User: The target is 2-amino-4-hydroxy-6-hydroxymethyldihydropteridine diphosphokinase from Mycobacteriales.

Target sequence: MSATAVLSIGANIGDADTCVRRLRGVINNFRDSGAEVRCSGVYVTPPWGGVEQEDFYNATLRVTWPQQTTSAQWAEGLLRQCQQLEAEADRVREVRWGPRTLDVDIVDIEGYASDDPRLSVPHPRAHLRAFVLVPWLEIEPTATLGGHSITELLEVLPPAELNAITRMEGVTL

Starting minibinder: RRISRRSRRLRRKAKKRLRKLKKKKKYYERMKKRDTENGHYYRSKIFKLEIEILIVEKLIRRLQ

This is the structural model for those sequences.
């Protein structure tokens, strides 16, 4: 028996190396806690809307904990771990009044669903996000969300969003 | 710019399916309000239908 979740992670504060290091930190944290992690490459989305935003760096993770079973308590534990990672990144950065340094979002949990607004599973908007779906396709081409393949979901996204996302070359997480 | 006979037939079938999907989504939305203990089940059904609706809507636009 195992528990599996799909996570979307992202960083956009600092240069590319800093953002990549933050993403690696998330992966290392899950591995140190006993999980098997399959991770995508890093995908870059340039900002729109001008000077207040930097490039976004995203990856999708498929994380498996052996000898665990999903439940409401298990899902809440995962949420707390994601929130702790986000909070730790903000504390280290010393920025209190800006956008979050690191995002760690739960996209889906295999065999588990929740209508809780604090922990909606599947994520209510992940199927609309190229920065979730494009990296996910890299690591799990046969994946489904809401009974639909990742390829099907990508086909309904605006072409401009798909064209804006690129895979960062020469970087392994 | 002529719409083919096959394309018109497919578009009509897709529109009929879209109406059925939206009706089923409304049913589950009502059930979710009435049966709060099973909210996660109904949310799961609604989520699947929302994605299917998006796919069919894209198909209809493509067949114009």
């Amino acid at each position: 028996m195992s528990a599996t979740a799909v996570l979307s992670i992202g960083a956009n504060i600092g240069d590319a190396d800093t953002c990549v290091r933050r993403l690696r930190g998330v992966i290392n944290n899950f591995r140190d806690s006993g999980a098997e992690v399959r991770c995508s490459g890093v995908y870059v989305t340039p900002p729109w809307g001008g000077v207040e935003q930097e490039d976004f760096y995203n990856a999708t993770l498929r994380v498996t904990w052996p000898q665990q079973t999903t439940s409401a308590q298990w899902a809440e534990g995962l949420l707390r771990q994601c929130q702790q990672l986000e909070a730790e990144a903000d504390r280290v950065r010393e920025v209190r009044w800006g956008p979050r340094t690191l995002d760690v979002d739960i996209v889906d949990i295999e065999g588990y669903a929740s209508d809780d607004p604090r922990l909606s599973v599947p994520h209510p908007r992940a199927h609309l996000r190229a920065f979730v779906l494009v990296p996910w396709l890299e690591i799990e081409p046969t994946a489904t969300l809401g009974g639909h393949s990742i390829t099907e979901l990508l086909e309904v996204l605006p072409p401009a969003e798909l064209n804006a996302i690129t895979r960062m070359e020469g970087v392994t997480l | 710019r002529r719409i083919s006979r096959r394309s018109r037939r497919l578009r009509r079938k897709a529109k009929k399916r879209l109406r059925k999907l939206k009706k089923k989504k409304k049913y589950y939305e009502r059930m979710k309000k009435r049966d709060t203990e099973n909210g996660h089940y109904y949310r799961s059904k609604i989520f699947k239908l929302e994605i299917e609706i998006l796919i069919v809507e894209k198909l209809i636009r493509r067949l114009q």

Expert: The structures and binding effects described here may be plausible, but all are computed, not measured.

User: What does E52Q/I55V do in the binder's second helix?

Expert: Predicted binding is weaker. Originally, both residues rest against target H148, and I55 also reaches target V156. The variant has no reliable placement on the target, and the effect of removing a charge cannot be separated from that of shortening a hydrophobic side chain. The starting sequence remains the working design.

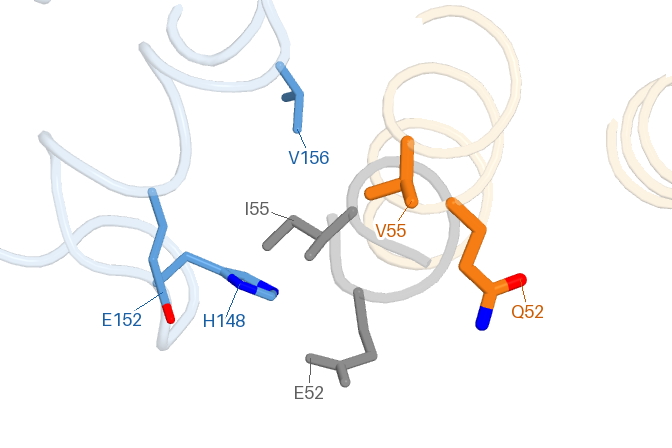
E52Q/I55V near target H148, E152 and V156, with old side chains gray, new ones orange and target residues blue. Here and below, any dashes link polar atoms that lie close in one sampled model; only those that persist from model to model count as bonds in the text.

User: What about K32S, in the first helix?

Expert: This substitution is expected to reduce affinity. K32 lies against target D115 and forms a salt bridge with it. Serine is short and neutral, so lost reach or charge may be responsible, although its own contacts are uncertain.

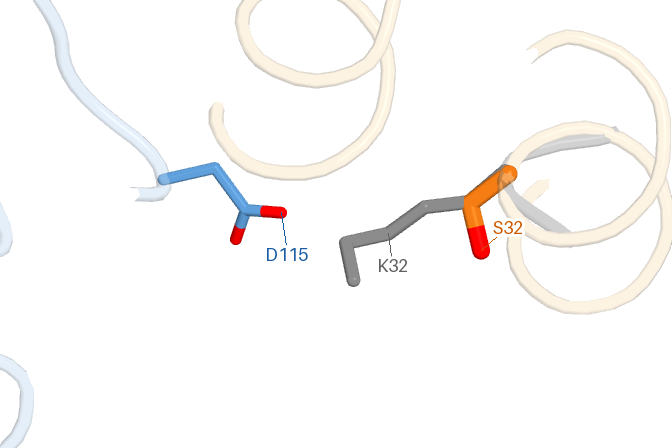
K32S beside target D115, with the variant overlaid on the earlier pose.

User: And S44R, back in the second helix?

Expert: Predicted affinity is about the same. S44 has no consistent partner, whereas arginine forms a salt bridge with target D108 and hydrogen bonds to the backbone of target I109 and Y112. Nearby, binder R43 gains a salt bridge with target D115 but loses its contacts with target S120 and V121. The gains and losses may cancel, and S44R is not carried forward.

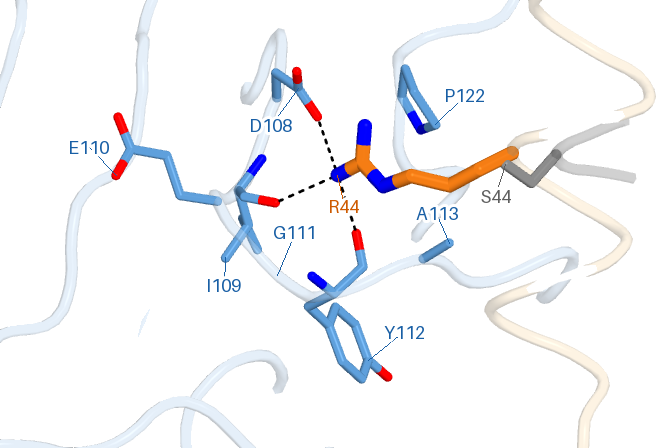
S44R among target D108, I109, Y112 and their neighbours.

User: How does R43H/F47N fare?

Expert: It is far less likely to bind, by the model. In the second helix, R43 lies along target D115, S120 and P122 and hydrogen bonds to the backbone of V121 and P122. Binder F47 nestles among target P122, H127, L145 and G146. Replacing that ring with a small amide plausibly costs nonpolar packing, but the variant cannot be placed with confidence, and either substitution could contribute.

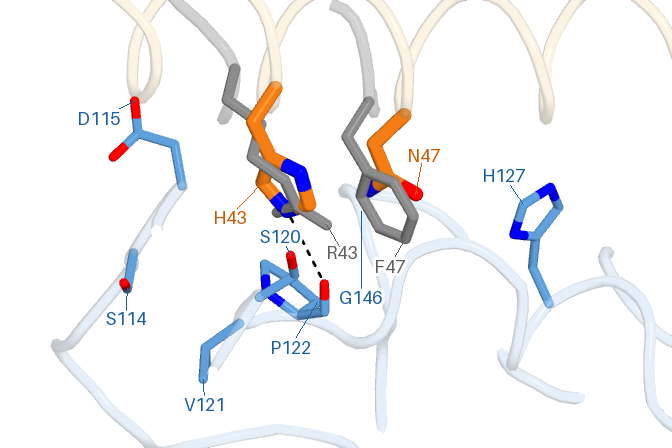
R43H/F47N with target D115, P122, H127 and G146.

User: What happens with I51K/L54V?

Expert: Predicted affinity decreases sharply. Further along the same helix, I51 sits against target H127, H148 and L153, while L54 only grazes target H127, L128 and V156. No dependable arrangement emerges for the variant. A long, charged lysine may suit this partly nonpolar patch poorly, though its effect is not isolated.

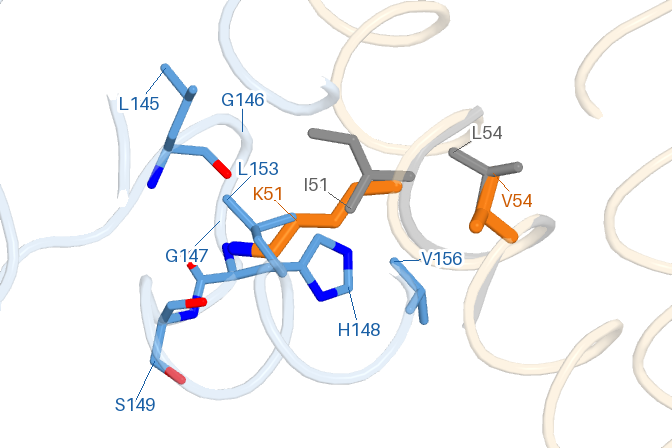
I51K/L54V overlaid on the earlier pose, near target H148, L153 and V156.

User: What about R43L/F47M?

Expert: The variant is expected to be a weaker binder. Leucine cannot make arginine's side-chain hydrogen bonds to the target backbone, and flexible methionine lacks the flat ring that meets target P122 and H127. Either could matter, since where the new side chains settle is unresolved.

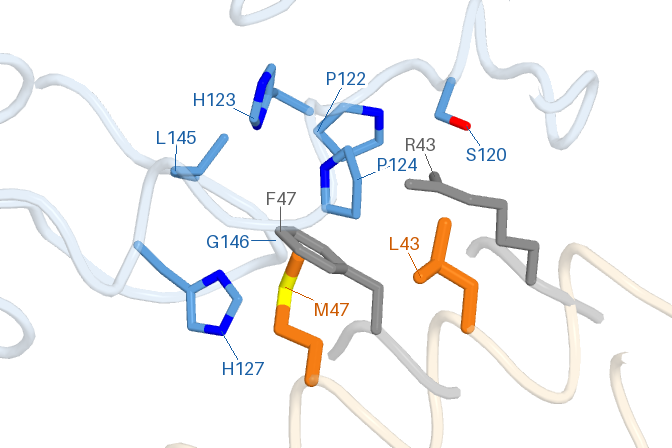
R43L/F47M beside target S120, P122, H127 and L145.

User: And E52N alone?

Expert: Predicted binding is much weaker. E52 touches target H148, and with the shorter, neutral asparagine the binder has no clear position. Glutamate's length or charge may matter, perhaps also within this very positively charged binder, but that contact hardly explains so large a drop.

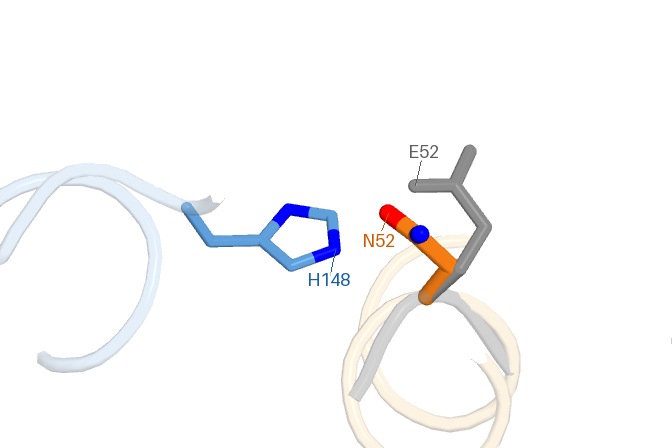
E52N near target H148, with the variant superimposed on the earlier pose.

User: What does R43Q/L54M do?

Expert: The pair is expected to reduce affinity. Glutamine can still hydrogen bond but lacks arginine's reach and charge near target D115, while methionine alters a position that only brushes the target. The new contacts are too uncertain to assign a cause.

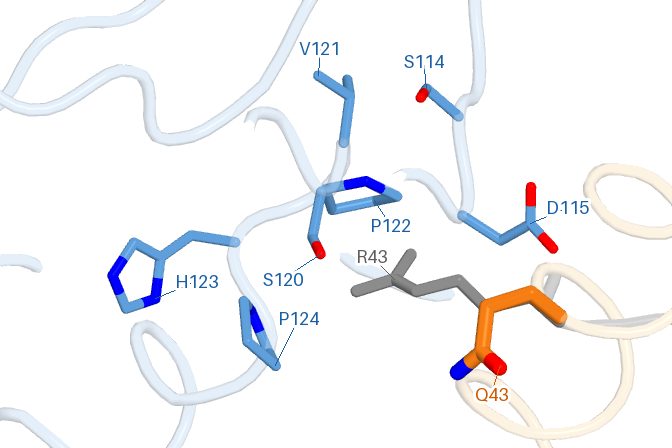
R43Q alongside target D115, S120, V121 and P122.

User: How about K32L/I51M?

Expert: By the model, this variant is less likely to bind. Leucine cannot form a salt bridge with target D115, and methionine puts a longer, unbranched chain where isoleucine meets target H127, H148 and L153. Both are possible costs, with no trustworthy bound structure to distinguish them.

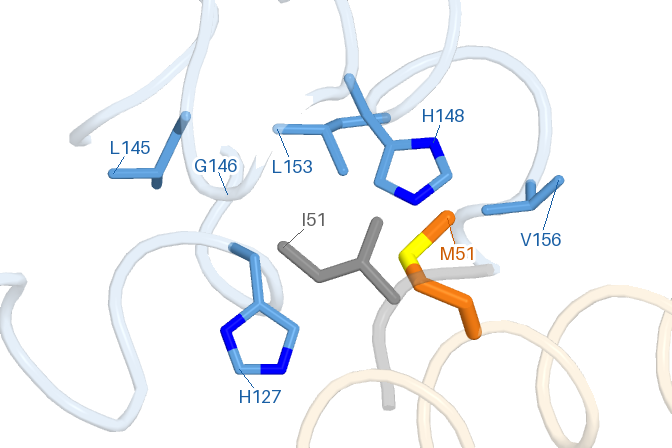
I51M among target H127, H148 and L153.

User: What follows from K48N?

Expert: Predicted affinity decreases. K48, in the second helix, leans on G146 in a target loop. Asparagine may be too short to reach that loop, or the lost charge may matter, but the variant's placement is unclear.

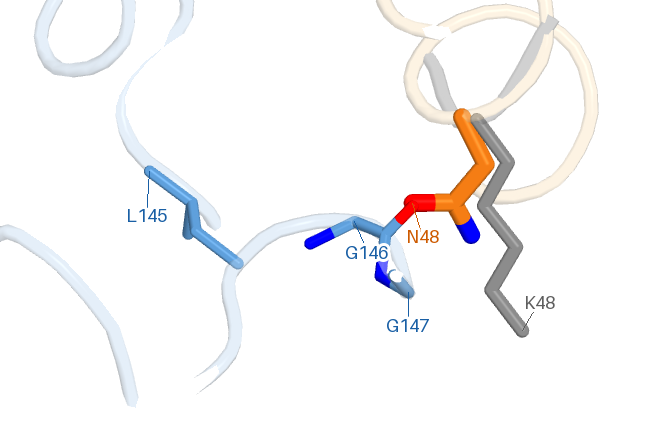
K48N laid over the earlier pose, next to target L145, G146 and G147.

User: And R43K/E52V?

Expert: This is expected to be a much weaker binder. Lysine keeps the positive charge but lacks arginine's broad hydrogen-bonding group, and valine removes the acid beside target H148. The model finds no convincing fit. Given E52N, losing glutamate is a reasonable suspect, though this pair does not isolate it. The working design is still the starting sequence.

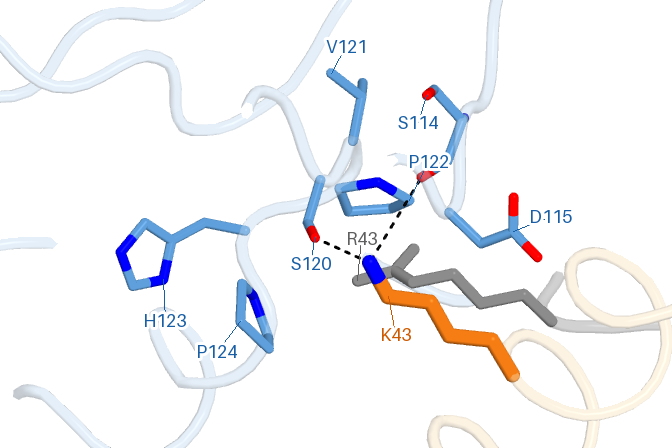
R43K near target D115, V121 and P122.

User: What does H40L/I51V do?

Expert: Predicted binding is much stronger, and this variant becomes the working design. H40, in the second helix, touches target A113 and S114; leucine keeps both and adds target D115. Valine stays against target H148 and L153 but no longer meets H127.

Meanwhile, binder E50 comes to rest against target H127 and hydrogen bonds to it. Binder F47 trades target P122 for H148, and binder R43 lets go of target S120 and V121. Leucine may cover the target loop better, and the smaller valine may let its neighbours settle, but neither can be credited alone.

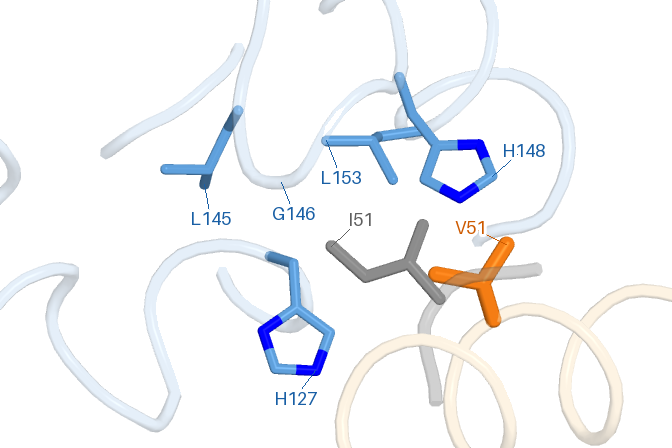
I51V with target H127, H148 and L153.

User: From there, what about L40W/L54Y?

Expert: Predicted affinity decreases greatly, so the working design stays as it is. Tryptophan retains target A113 but loses S114 and D115. Tyrosine adds target H127 to leucine's contacts with L128 and V156. The binder shifts: its F47, K48 and V51 pick up target P122, G146 and H127 respectively, but F47 leaves target H127 and H148, and E50 loses its hydrogen bond. The bulkier rings may push the helix out of its favored position.

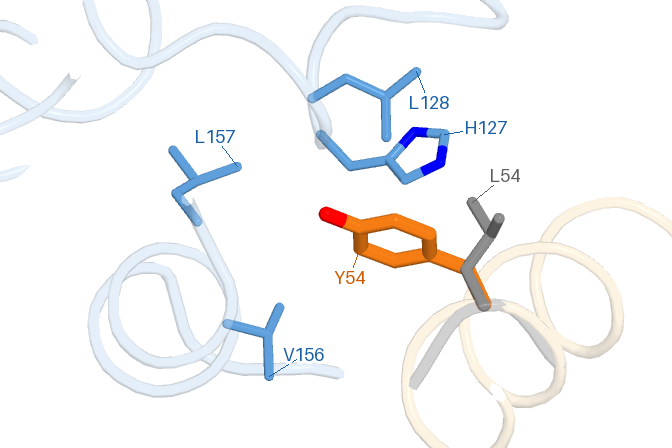
L54Y near target H127, L128 and V156, with the old binder overlaid on the new pose.

User: How does F47Y/R61N compare?

Expert: It is expected to reduce affinity substantially. F47 fits among target H127, L145, G146 and H148, while R61, near the end of the second helix, lies against target P158 and P159. Tyrosine's hydroxyl may be hard to accommodate, and asparagine may fall short of the prolines. Without a settled pose, both remain conjecture.

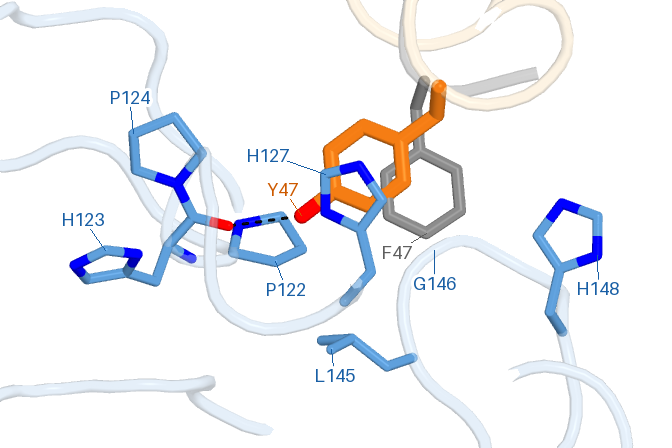
F47Y amid target H127, L145, G146 and H148.

User: What about I55K?

Expert: Predicted affinity increases, and I55K joins the working design. Isoleucine and lysine both touch target V156, so the contacts do not explain the gain. Possibly lysine's long carbon chain preserves the packing while its charged tip suits the surrounding water.

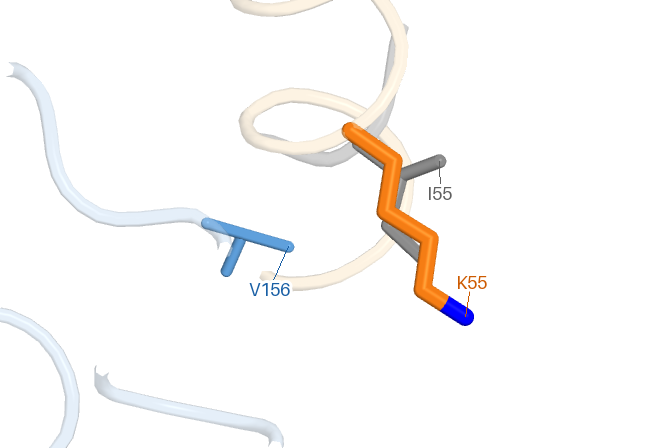
I55K beside target V156.

User: And K58H?

Expert: Predicted binding is weaker, so lysine stays. From the second helix, K58 hydrogen bonds to the backbone of target E155; histidine instead rests on target V156. Binder V51 gains contact with target L153, and binder R61 bonds to the backbone of target V156, but these apparently do not make up for the lysine.

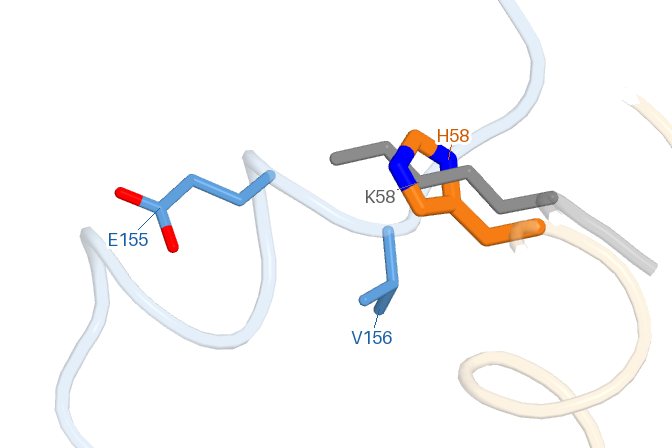
K58H with target E155 and V156.

User: What does R43M do?

Expert: Predicted affinity is essentially unchanged, and the substitution is not kept. Arginine touches target D115 and hydrogen bonds to the backbone of target P122, whereas methionine lies against target S114 and D115. Binder V51 gains target L153, and binder K32 loses its salt bridge. Added packing may offset the lost polar contacts, which suggests that neither that bridge nor the arginine is indispensable in this design.

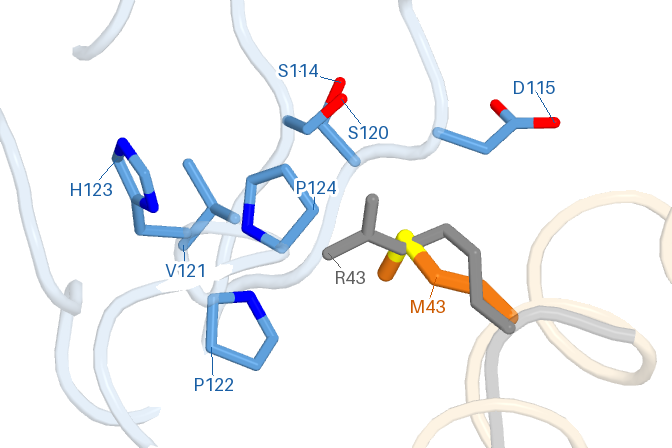
R43M near target S114, D115 and P122.

User: Which design is best overall?

Expert: The one carrying H40L/I51V/I55K, which is expected to be a much stronger binder than the start and has a confidently modelled interface.

Final sequence: RRISRRSRRLRRKAKKRLRKLKKKKKYYERMKKRDTENGLYYRSKIFKLEVEILKVEKLIRRLQ

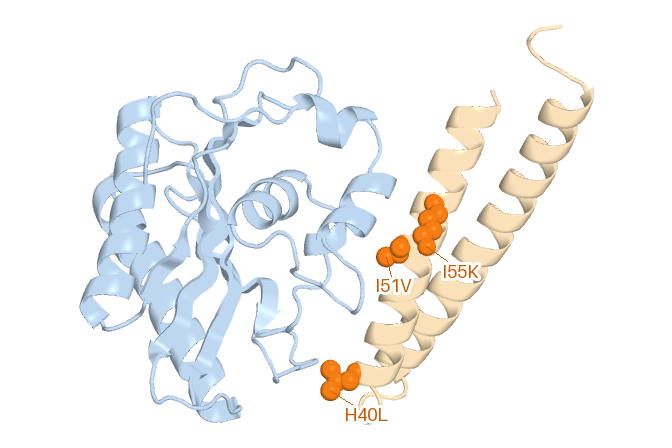
The final complex, with the target pale blue, the binder pale orange and the side chains that differ from the start as orange spheres.

User: What does this target want from a binder?

Expert: The predictions favor a helix with a closely fitted nonpolar face and polar contacts around it. At the centre, binder F47 offers an aromatic ring to target H127, L145, G146 and H148, compact V51 meets target H148, and E50 hydrogen bonds to target H127. At one end, binder L40 covers target A113 to D115; the support for L40 and V51 is joint. Nearby, binder K32 pairs with target D115, and position 43 accepts the long chain of either arginine or methionine.

At the other end, the predictions favor binder L54 and K55 against target V156, K58 reaching the backbone of target E155, and R61 along target P158 and P159. They also favor keeping binder K48 and E52, although neither has a steady contact in the final complex.

They argue against short neutral residues at binder positions 32, 48 and 52, and against histidine at 58. Replacing F47, putting lysine or methionine at 51, or adding large rings at 40 and 54 also looks unfavorable, though that evidence comes only from paired substitutions. Extra contacts, as S44R shows, do not by themselves raise predicted affinity.